# Minibinder design against ribosomal protein uL13

The target is large ribosomal subunit protein uL13 from the Patescibacteria group.

Target sequence: MIKRKKITIDASGQVVGRLASKVAMILMGKNRPDYRPHIDTGDKVEILNIKDIRFTGKKMETKEYRHHSMHPGGLKIKVAKDIMKINPEEILLHAVARMIPKNNTRPRRLLRISFKK

Starting binder: SIKKVIYILQIAYESMNLRDYLEEIYEELKEQGEEEEVKLVEYFLKILDDGNEDNEDVVKETIRKLADQ

Predicted starting complex, target first:
Amino acid sequence: MIKRKKITIDASGQVVGRLASKVAMILMGKNRPDYRPHIDTGDKVEILNIKDIRFTGKKMETKEYRHHSMHPGGLKIKVAKDIMKINPEEILLHAVARMIPKNNTRPRRLLRISFKK
Amino acid sequence: SIKKVIYILQIAYESMNLRDYLEEIYEELKEQGEEEEVKLVEYFLKILDDGNEDNEDVVKETIRKLADQ
Repeated sequence: MIKRKKITIDASGQVVGRLASKVAMILMGKNRPDYRPHIDTGDKVEILNIKDIRFTGKKMETKEYRHHSMHPGGLKIKVAKDIMKINPEEILLHAVARMIPKNNTRPRRLLRISFKK
Repeated sequence: SIKKVIYILQIAYESMNLRDYLEEIYEELKEQGEEEEVKLVEYFLKILDDGNEDNEDVVKETIRKLADQ
């Protein structure tokens, strides 16, 4: 029986990519001595102050996030600046999702990320 | 939160096996004790249980509309 810890990380002042890498390692269980590739030993992660997360360079104004729907004319493009105003959690979730293997456990691992006001 | 679940469900669009993703999300949400989010995923799974191929498109469209709110 795997007993998951809750690891709290303050996002304030941390660059998106660096924070996402740390979170992904925790979610995959690679930070644990009992890591095994076939067992989901990942811990829960609680993120503080997500609104204070940082981008490098000009990415806040230029980085695009694309959402493709199956409808004609359904490509939607959001700039990081706009996402930060509406739902900054999405920025970290997107970055972490890209770092976790695309398999049936990815959604479960992402759900272990929580955000505290 | 509901917004987090909706975003993660959008990632599931990438898979041809939407039901499998919904079931994994359902089990994790139950483990976490997230009652509102569990009800949302149960609703989607119930729609898929009817066996109609169009129901997958209904679920995907519903998820997309919720994400746009």

All structures and changes in binding described here are computed predictions, and none has been checked by experiment.

## 1. M16Y/Y21L

M16Y/Y21L is predicted to strengthen binding and becomes the parent, the design on which further edits are made. The starting binder has no reliable placement on the target, whereas this mutant does. Y16, in a binder loop, hydrogen bonds to the backbone of target N103 and lies against N103 and P107. L21, in the binder's second helix, also meets target P107. Proline offers a nonpolar ring that suits both side chains, but the edits arrive together and neither can take sole credit.

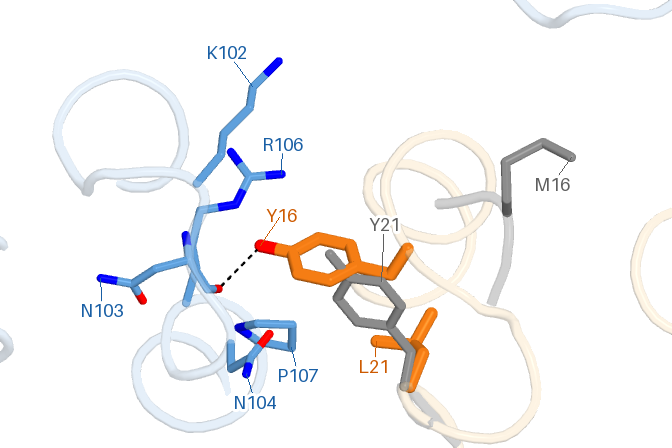
M16Y/Y21L near target N103 and P107, with the old binder overlaid on the new pose, old side chains in gray, new ones in orange and target residues in blue. Dashes in these pictures mark polar contacts in a single prediction; the description keeps to bonds found in a majority of the models.

## 2. K3R

K3R leaves predicted binding essentially unchanged and is not kept. In the binder's first helix, lysine only grazes target I86 and N87. Arginine keeps the charge and rests more fully against N87, which apparently adds little.

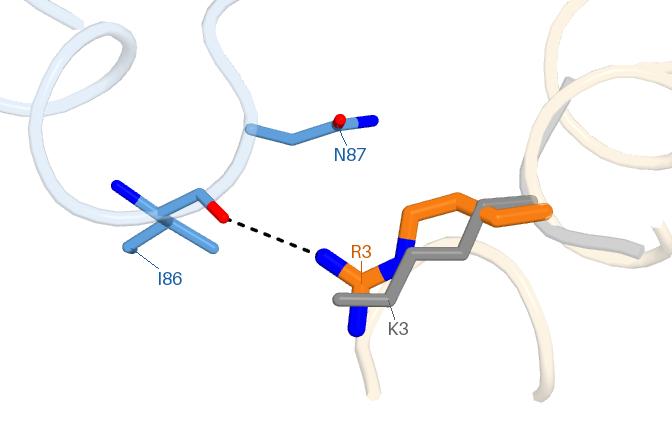
K3R beside target I86 and N87.

## 3. L29I

L29I is inferior by the score, so the parent stays. L29, in the second helix, sits against target L111, and with isoleucine the binder can no longer be placed reliably. The two side chains are equally large and similarly nonpolar, which suggests that shape matters: branching next to the backbone may fit this helical position poorly.

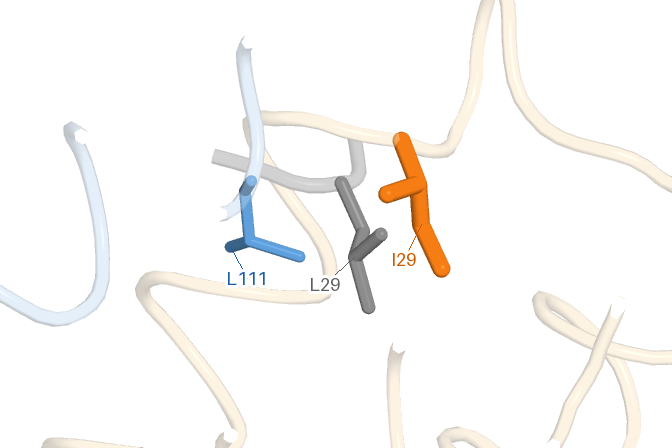
L29I beside target L111.

## 4. I11L/L29I

I11L/L29I is predicted to weaken binding and is dropped. The parent's I11, in the first helix, only brushes target A97, R106 and L110, while L29 meets target L111. The mutant again lacks a dependable pose. Since L29I does this alone, the result shows only that I11L does not rescue it.

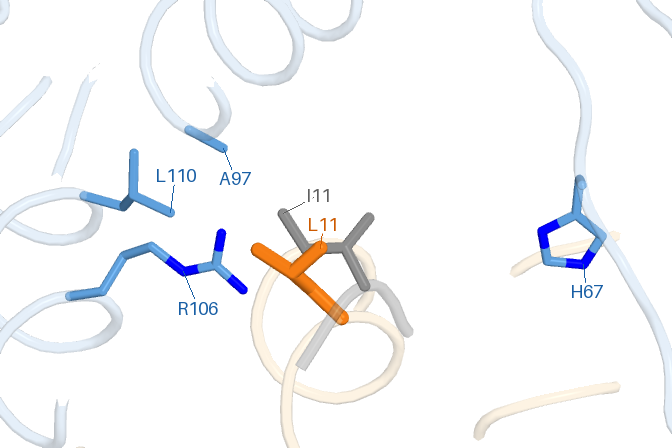
I11L near target H67, A97, R106 and L110.

## 5. I11E/E24M

I11E/E24M scores level with the parent and is set aside. E11 replaces faint contacts with a salt bridge to target R106. In the second helix, M24 gives up the glutamate's salt bridge to target R108 but lies along N104, P107 and R108. The gains and losses may cancel, or neither edit may matter much.

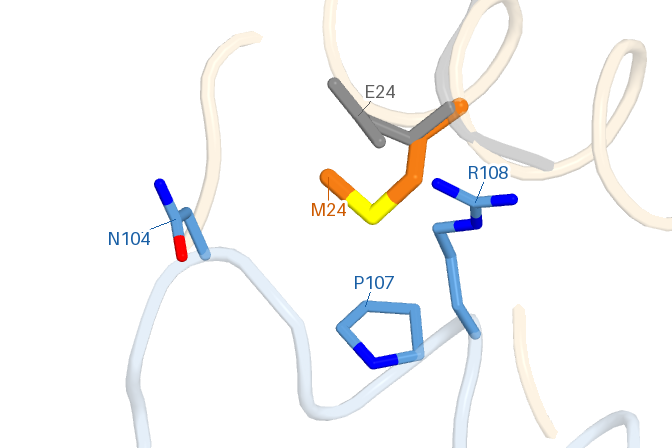
E24M beside target N104, P107 and R108.

## 6. S15E

With S15E, predicted binding strengthens, and the mutant becomes the parent. Serine, at the end of the first helix, scarcely reaches target K102. Glutamate extends along that lysine and forms salt bridges with both it and target R106. This single edit probably helps by placing a negative charge within reach of two positive ones.

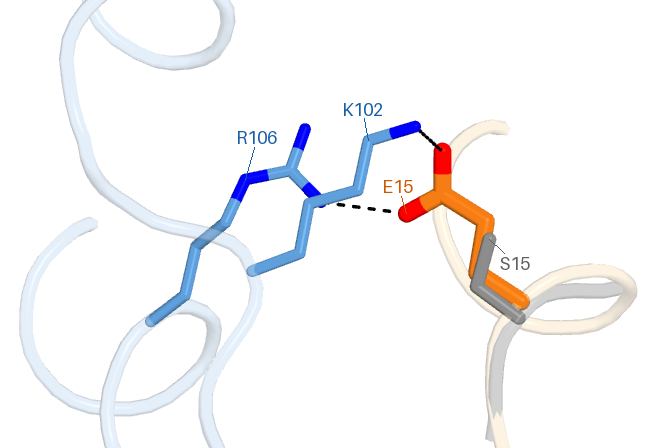
S15E beside target K102 and R106.

## 7. V5A/Y16L

V5A/Y16L is inferior to the parent by the score and is discarded. Binder position 5 makes only glancing contact with target L111 as either valine or alanine. L16 still meets target P107 but has no hydroxyl to keep the hydrogen bond to the N103 backbone. That loss is the likelier cause, though it is not isolated. A new contact between binder K4 and target L93 does not compensate.

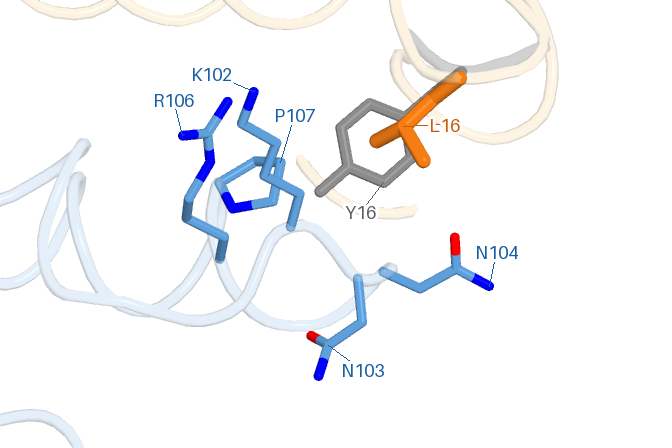
Y16L near target K102, N103, R106 and P107.

## 8. I11M/E24S

I11M/E24S is superior by the score, and both edits carry forward. Flexible, nonpolar M11 settles against target A97, which isoleucine hardly reaches. S24 stays in contact with target R108 but loses the salt bridge. Better packing at position 11 is a plausible explanation, although the serine may contribute too.

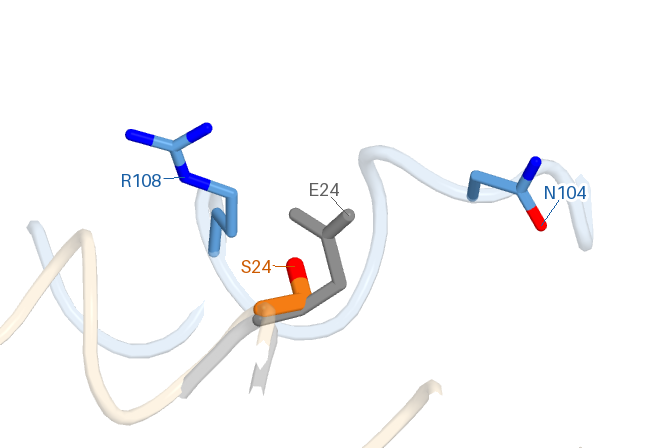
E24S beside target N104 and R108.

## 9. E28D/E31K

E28D/E31K is predicted to weaken binding sharply, and the parent stands. In the second helix, E28 lies against target R108, L111 and R112 and forms salt bridges with both arginines. The shorter aspartate keeps only the bridge to R108. E31 also pairs with target R108, whereas K31 finds no lasting partner.

Elsewhere, binder K4, M11 and I25 lose their packing on target L111, A97 and P107, respectively, while binder Y7 and Q10 gain contacts with target H94 and H67. Shortening one acid and reversing the other's charge probably undermines the pairing with the arginines, but the two effects cannot be separated.

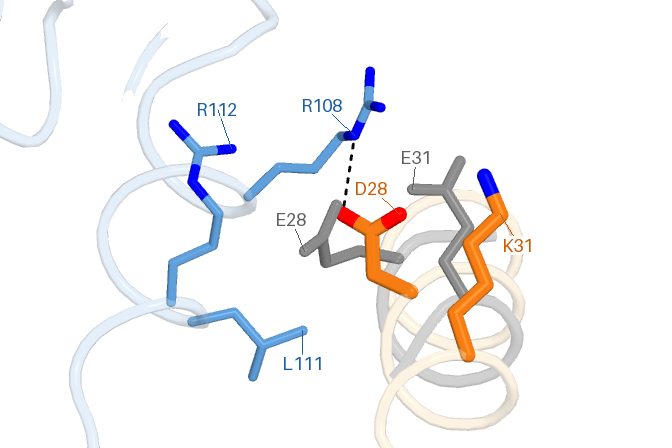
E28D/E31K near target R108, L111 and R112.

## 10. A12L

A12L is predicted to strengthen binding and joins the parent. Alanine at this first-helix position makes no consistent contact, while leucine reaches target P107, plausibly filling a gap with nonpolar surface. The surrounding contacts shift as well. Binder Q10 gains target H67 and M11 gains H94, while binder I8, E15 and S24 lose their packing on target P107, K102 and R108, respectively.

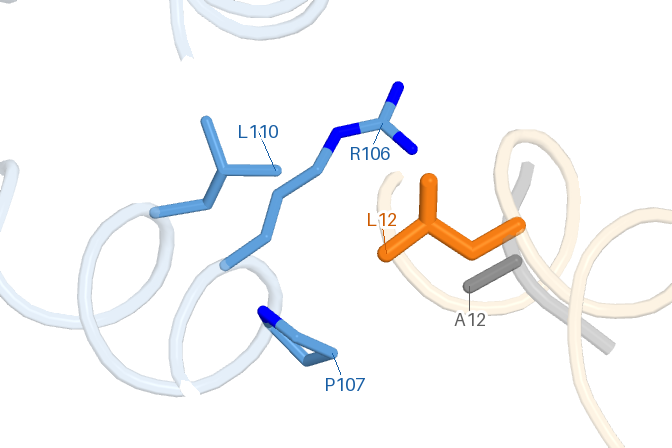
A12L near target R106, P107 and L110.

## 11. Y7A/E15P

By the score, Y7A/E15P is inferior, and it is not adopted. Y7, in the first helix, covers target E90 and L93, but alanine only skims N87 and L93. P15 loses both the salt bridge to target R106 and the backbone hydrogen bond to K102. Proline also lacks an amide hydrogen and may distort the helix end. Either edit could account for the decline, which comes despite new contacts from binder I8 to target L93 and from Y16 to R106. Y16 also slips off target K102.

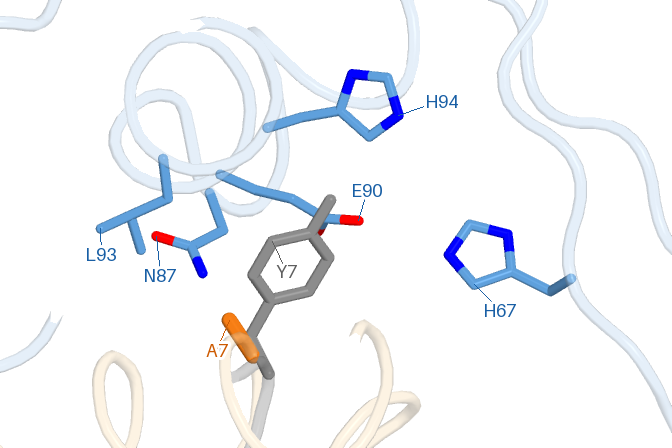
Y7A near target N87, E90 and L93.

## 12. A67K

A67K makes no appreciable difference to predicted binding and is left out. Alanine in the binder's fourth helix has no regular target contact. Lysine forms a salt bridge with target E90 but also approaches the positive K78, so attraction and repulsion may offset each other. Binder Q10 also loses contact with target H67.

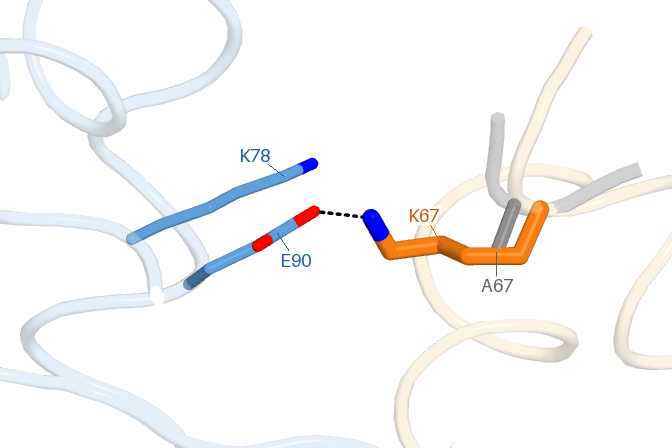
A67K near target K78 and E90.

## 13. Y7F/S24A

Y7F/S24A is on a par with the parent by the score and is not carried forward. F7 covers target E90 and L93 just as tyrosine does, and A24, like serine, only grazes target N104 and R108. Each edit removes a hydroxyl, and neither hydroxyl appears to be needed.

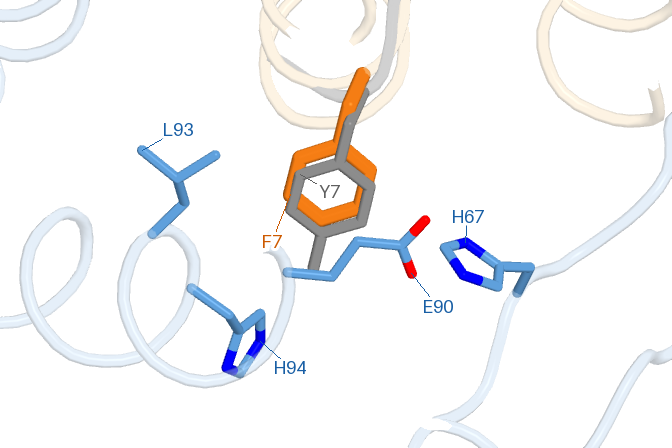
Y7F near target H67, E90, L93 and H94.

## 14. K3R/Q32N

Predicted binding weakens with K3R/Q32N, so the parent is retained. R3 again rests against target N87. Q32, in the second helix, hydrogen bonds to the backbone of target L111, but the shorter asparagine bonds to target K44 instead. Binder E31 also loses its salt bridge to target R108. Because K3R is neutral in an earlier parent, Q32N is the more likely cause.

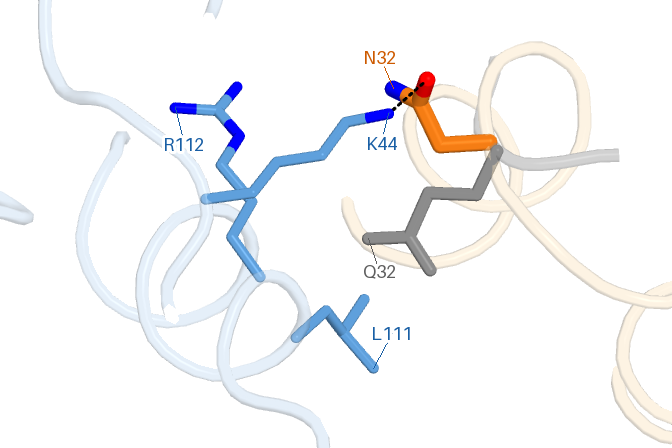
Q32N near target K44, L111 and R112.

## 15. Y7H/I8W

Y7H/I8W is far inferior by the score and is rejected. The smaller, more polar H7 leaves target E90 and L93 and only brushes N87. W8 keeps isoleucine's contacts with target L110 and L111 and adds L93. Binder Q10 and I25 lose target H67 and P107, while binder L12, Y16 and E31 gain target L110, R106 and R4, respectively. The contacts alone do not explain so large a drop. Tryptophan's bulk may shift the helices, compounding the loss at position 7.

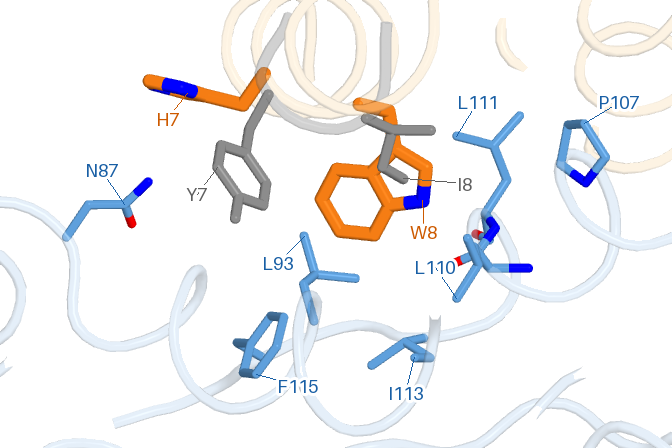
Y7H/I8W near target N87, L93, L110 and L111.

## 16. Y16L/L21I

Y16L/L21I is predicted to weaken binding greatly and is not kept. L16 loses tyrosine's packing on target K102 and its hydrogen bond to the N103 backbone, and it hardly reaches P107. I21 still meets target P107. Binder E15 loses its backbone hydrogen bond to target K102, and Q10 loses H67. The changed contacts point toward position 16, though isoleucine's branching at 21 may add to the cost.

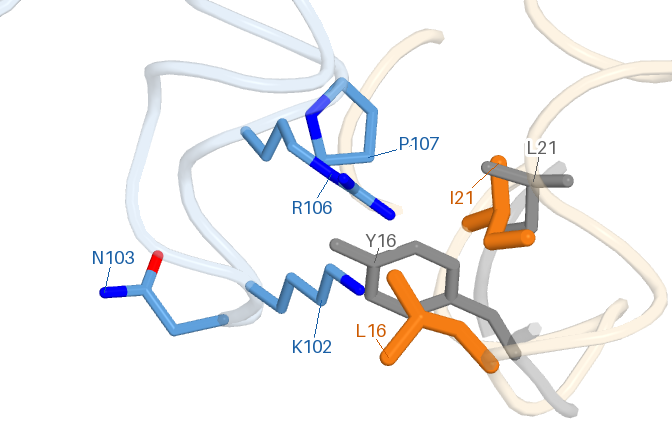
Y16L/L21I near target K102, N103, R106 and P107.

## 17. M11I/Y16D

M11I/Y16D is inferior by the score, leaving the parent in place. I11 keeps target L93 and H94 but loses A97. D16 trades the tyrosine's contacts with target K102, N103 and P107 for a salt bridge to R106. Binder Y7 gains a hydrogen bond and packing with target N87, and I8 reaches L93. These additions apparently fail to replace what methionine and tyrosine supply, though each edit's share is unknown.

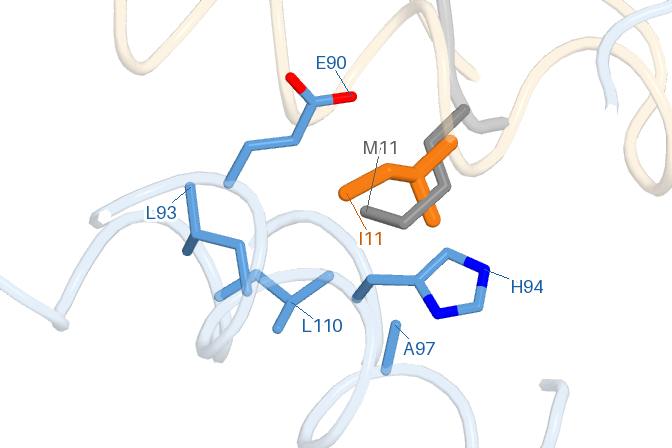
M11I near target L93, H94 and A97.

## The final design

The best design is mutant 10, which carries I11M/A12L/S15E/M16Y/Y21L/E24S. It is far superior to the starting binder by the score, and its interface is predicted with confidence.

Final binder: SIKKVIYILQMLYEEYNLRDLLESIYEELKEQGEEEEVKLVEYFLKILDDGNEDNEDVVKETIRKLADQ

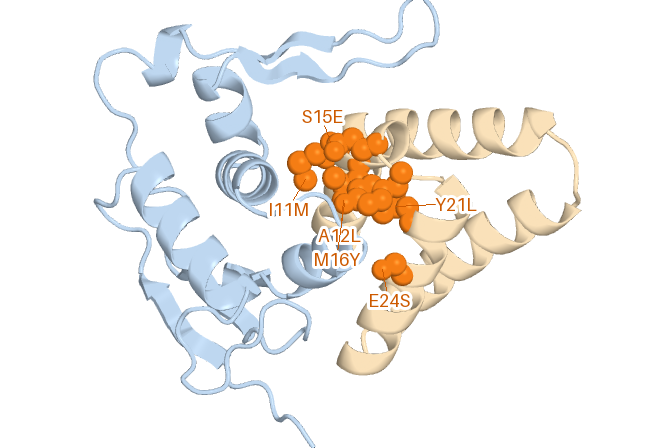
The whole final complex, with the target in pale blue, the binder in pale orange and side chains that differ from the start as orange spheres.

## What this target wants

The predictions favor nonpolar side chains over the target's two neighboring helices. Binder L12, Y16, L21 and I25 gather around target P107, while I8, I25 and L29 meet L111. Binder M11 spans target L93, H94 and A97. Position 7 covers target E90 and L93 with either tyrosine or phenylalanine. Single edits support leucine over alanine at 12 and over isoleucine at 29.

Around this core, the predictions favor long acidic side chains facing the target's positive charges: binder E15 for R106, E28 for R108 and R112, and E31 for R108. They also favor keeping hydrogen bonds to the target backbone, from binder Y16 to N103, Q32 to L111, and K4 to L111 and I113, although K4 is never varied. Binder positions 3, 24 and 67 appear tolerant of the substitutions tried.

Besides L29I, the edits to treat with caution are those that replace Y16, shorten E28 or Q32, reverse the charge at 31, put proline at 15, shrink the ring at 7 or put tryptophan at 8. Each occurs in a mutant predicted to bind more weakly, though always alongside another edit. An added salt bridge does not guarantee a predicted gain, especially when it lies near a like charge or comes at the cost of packing.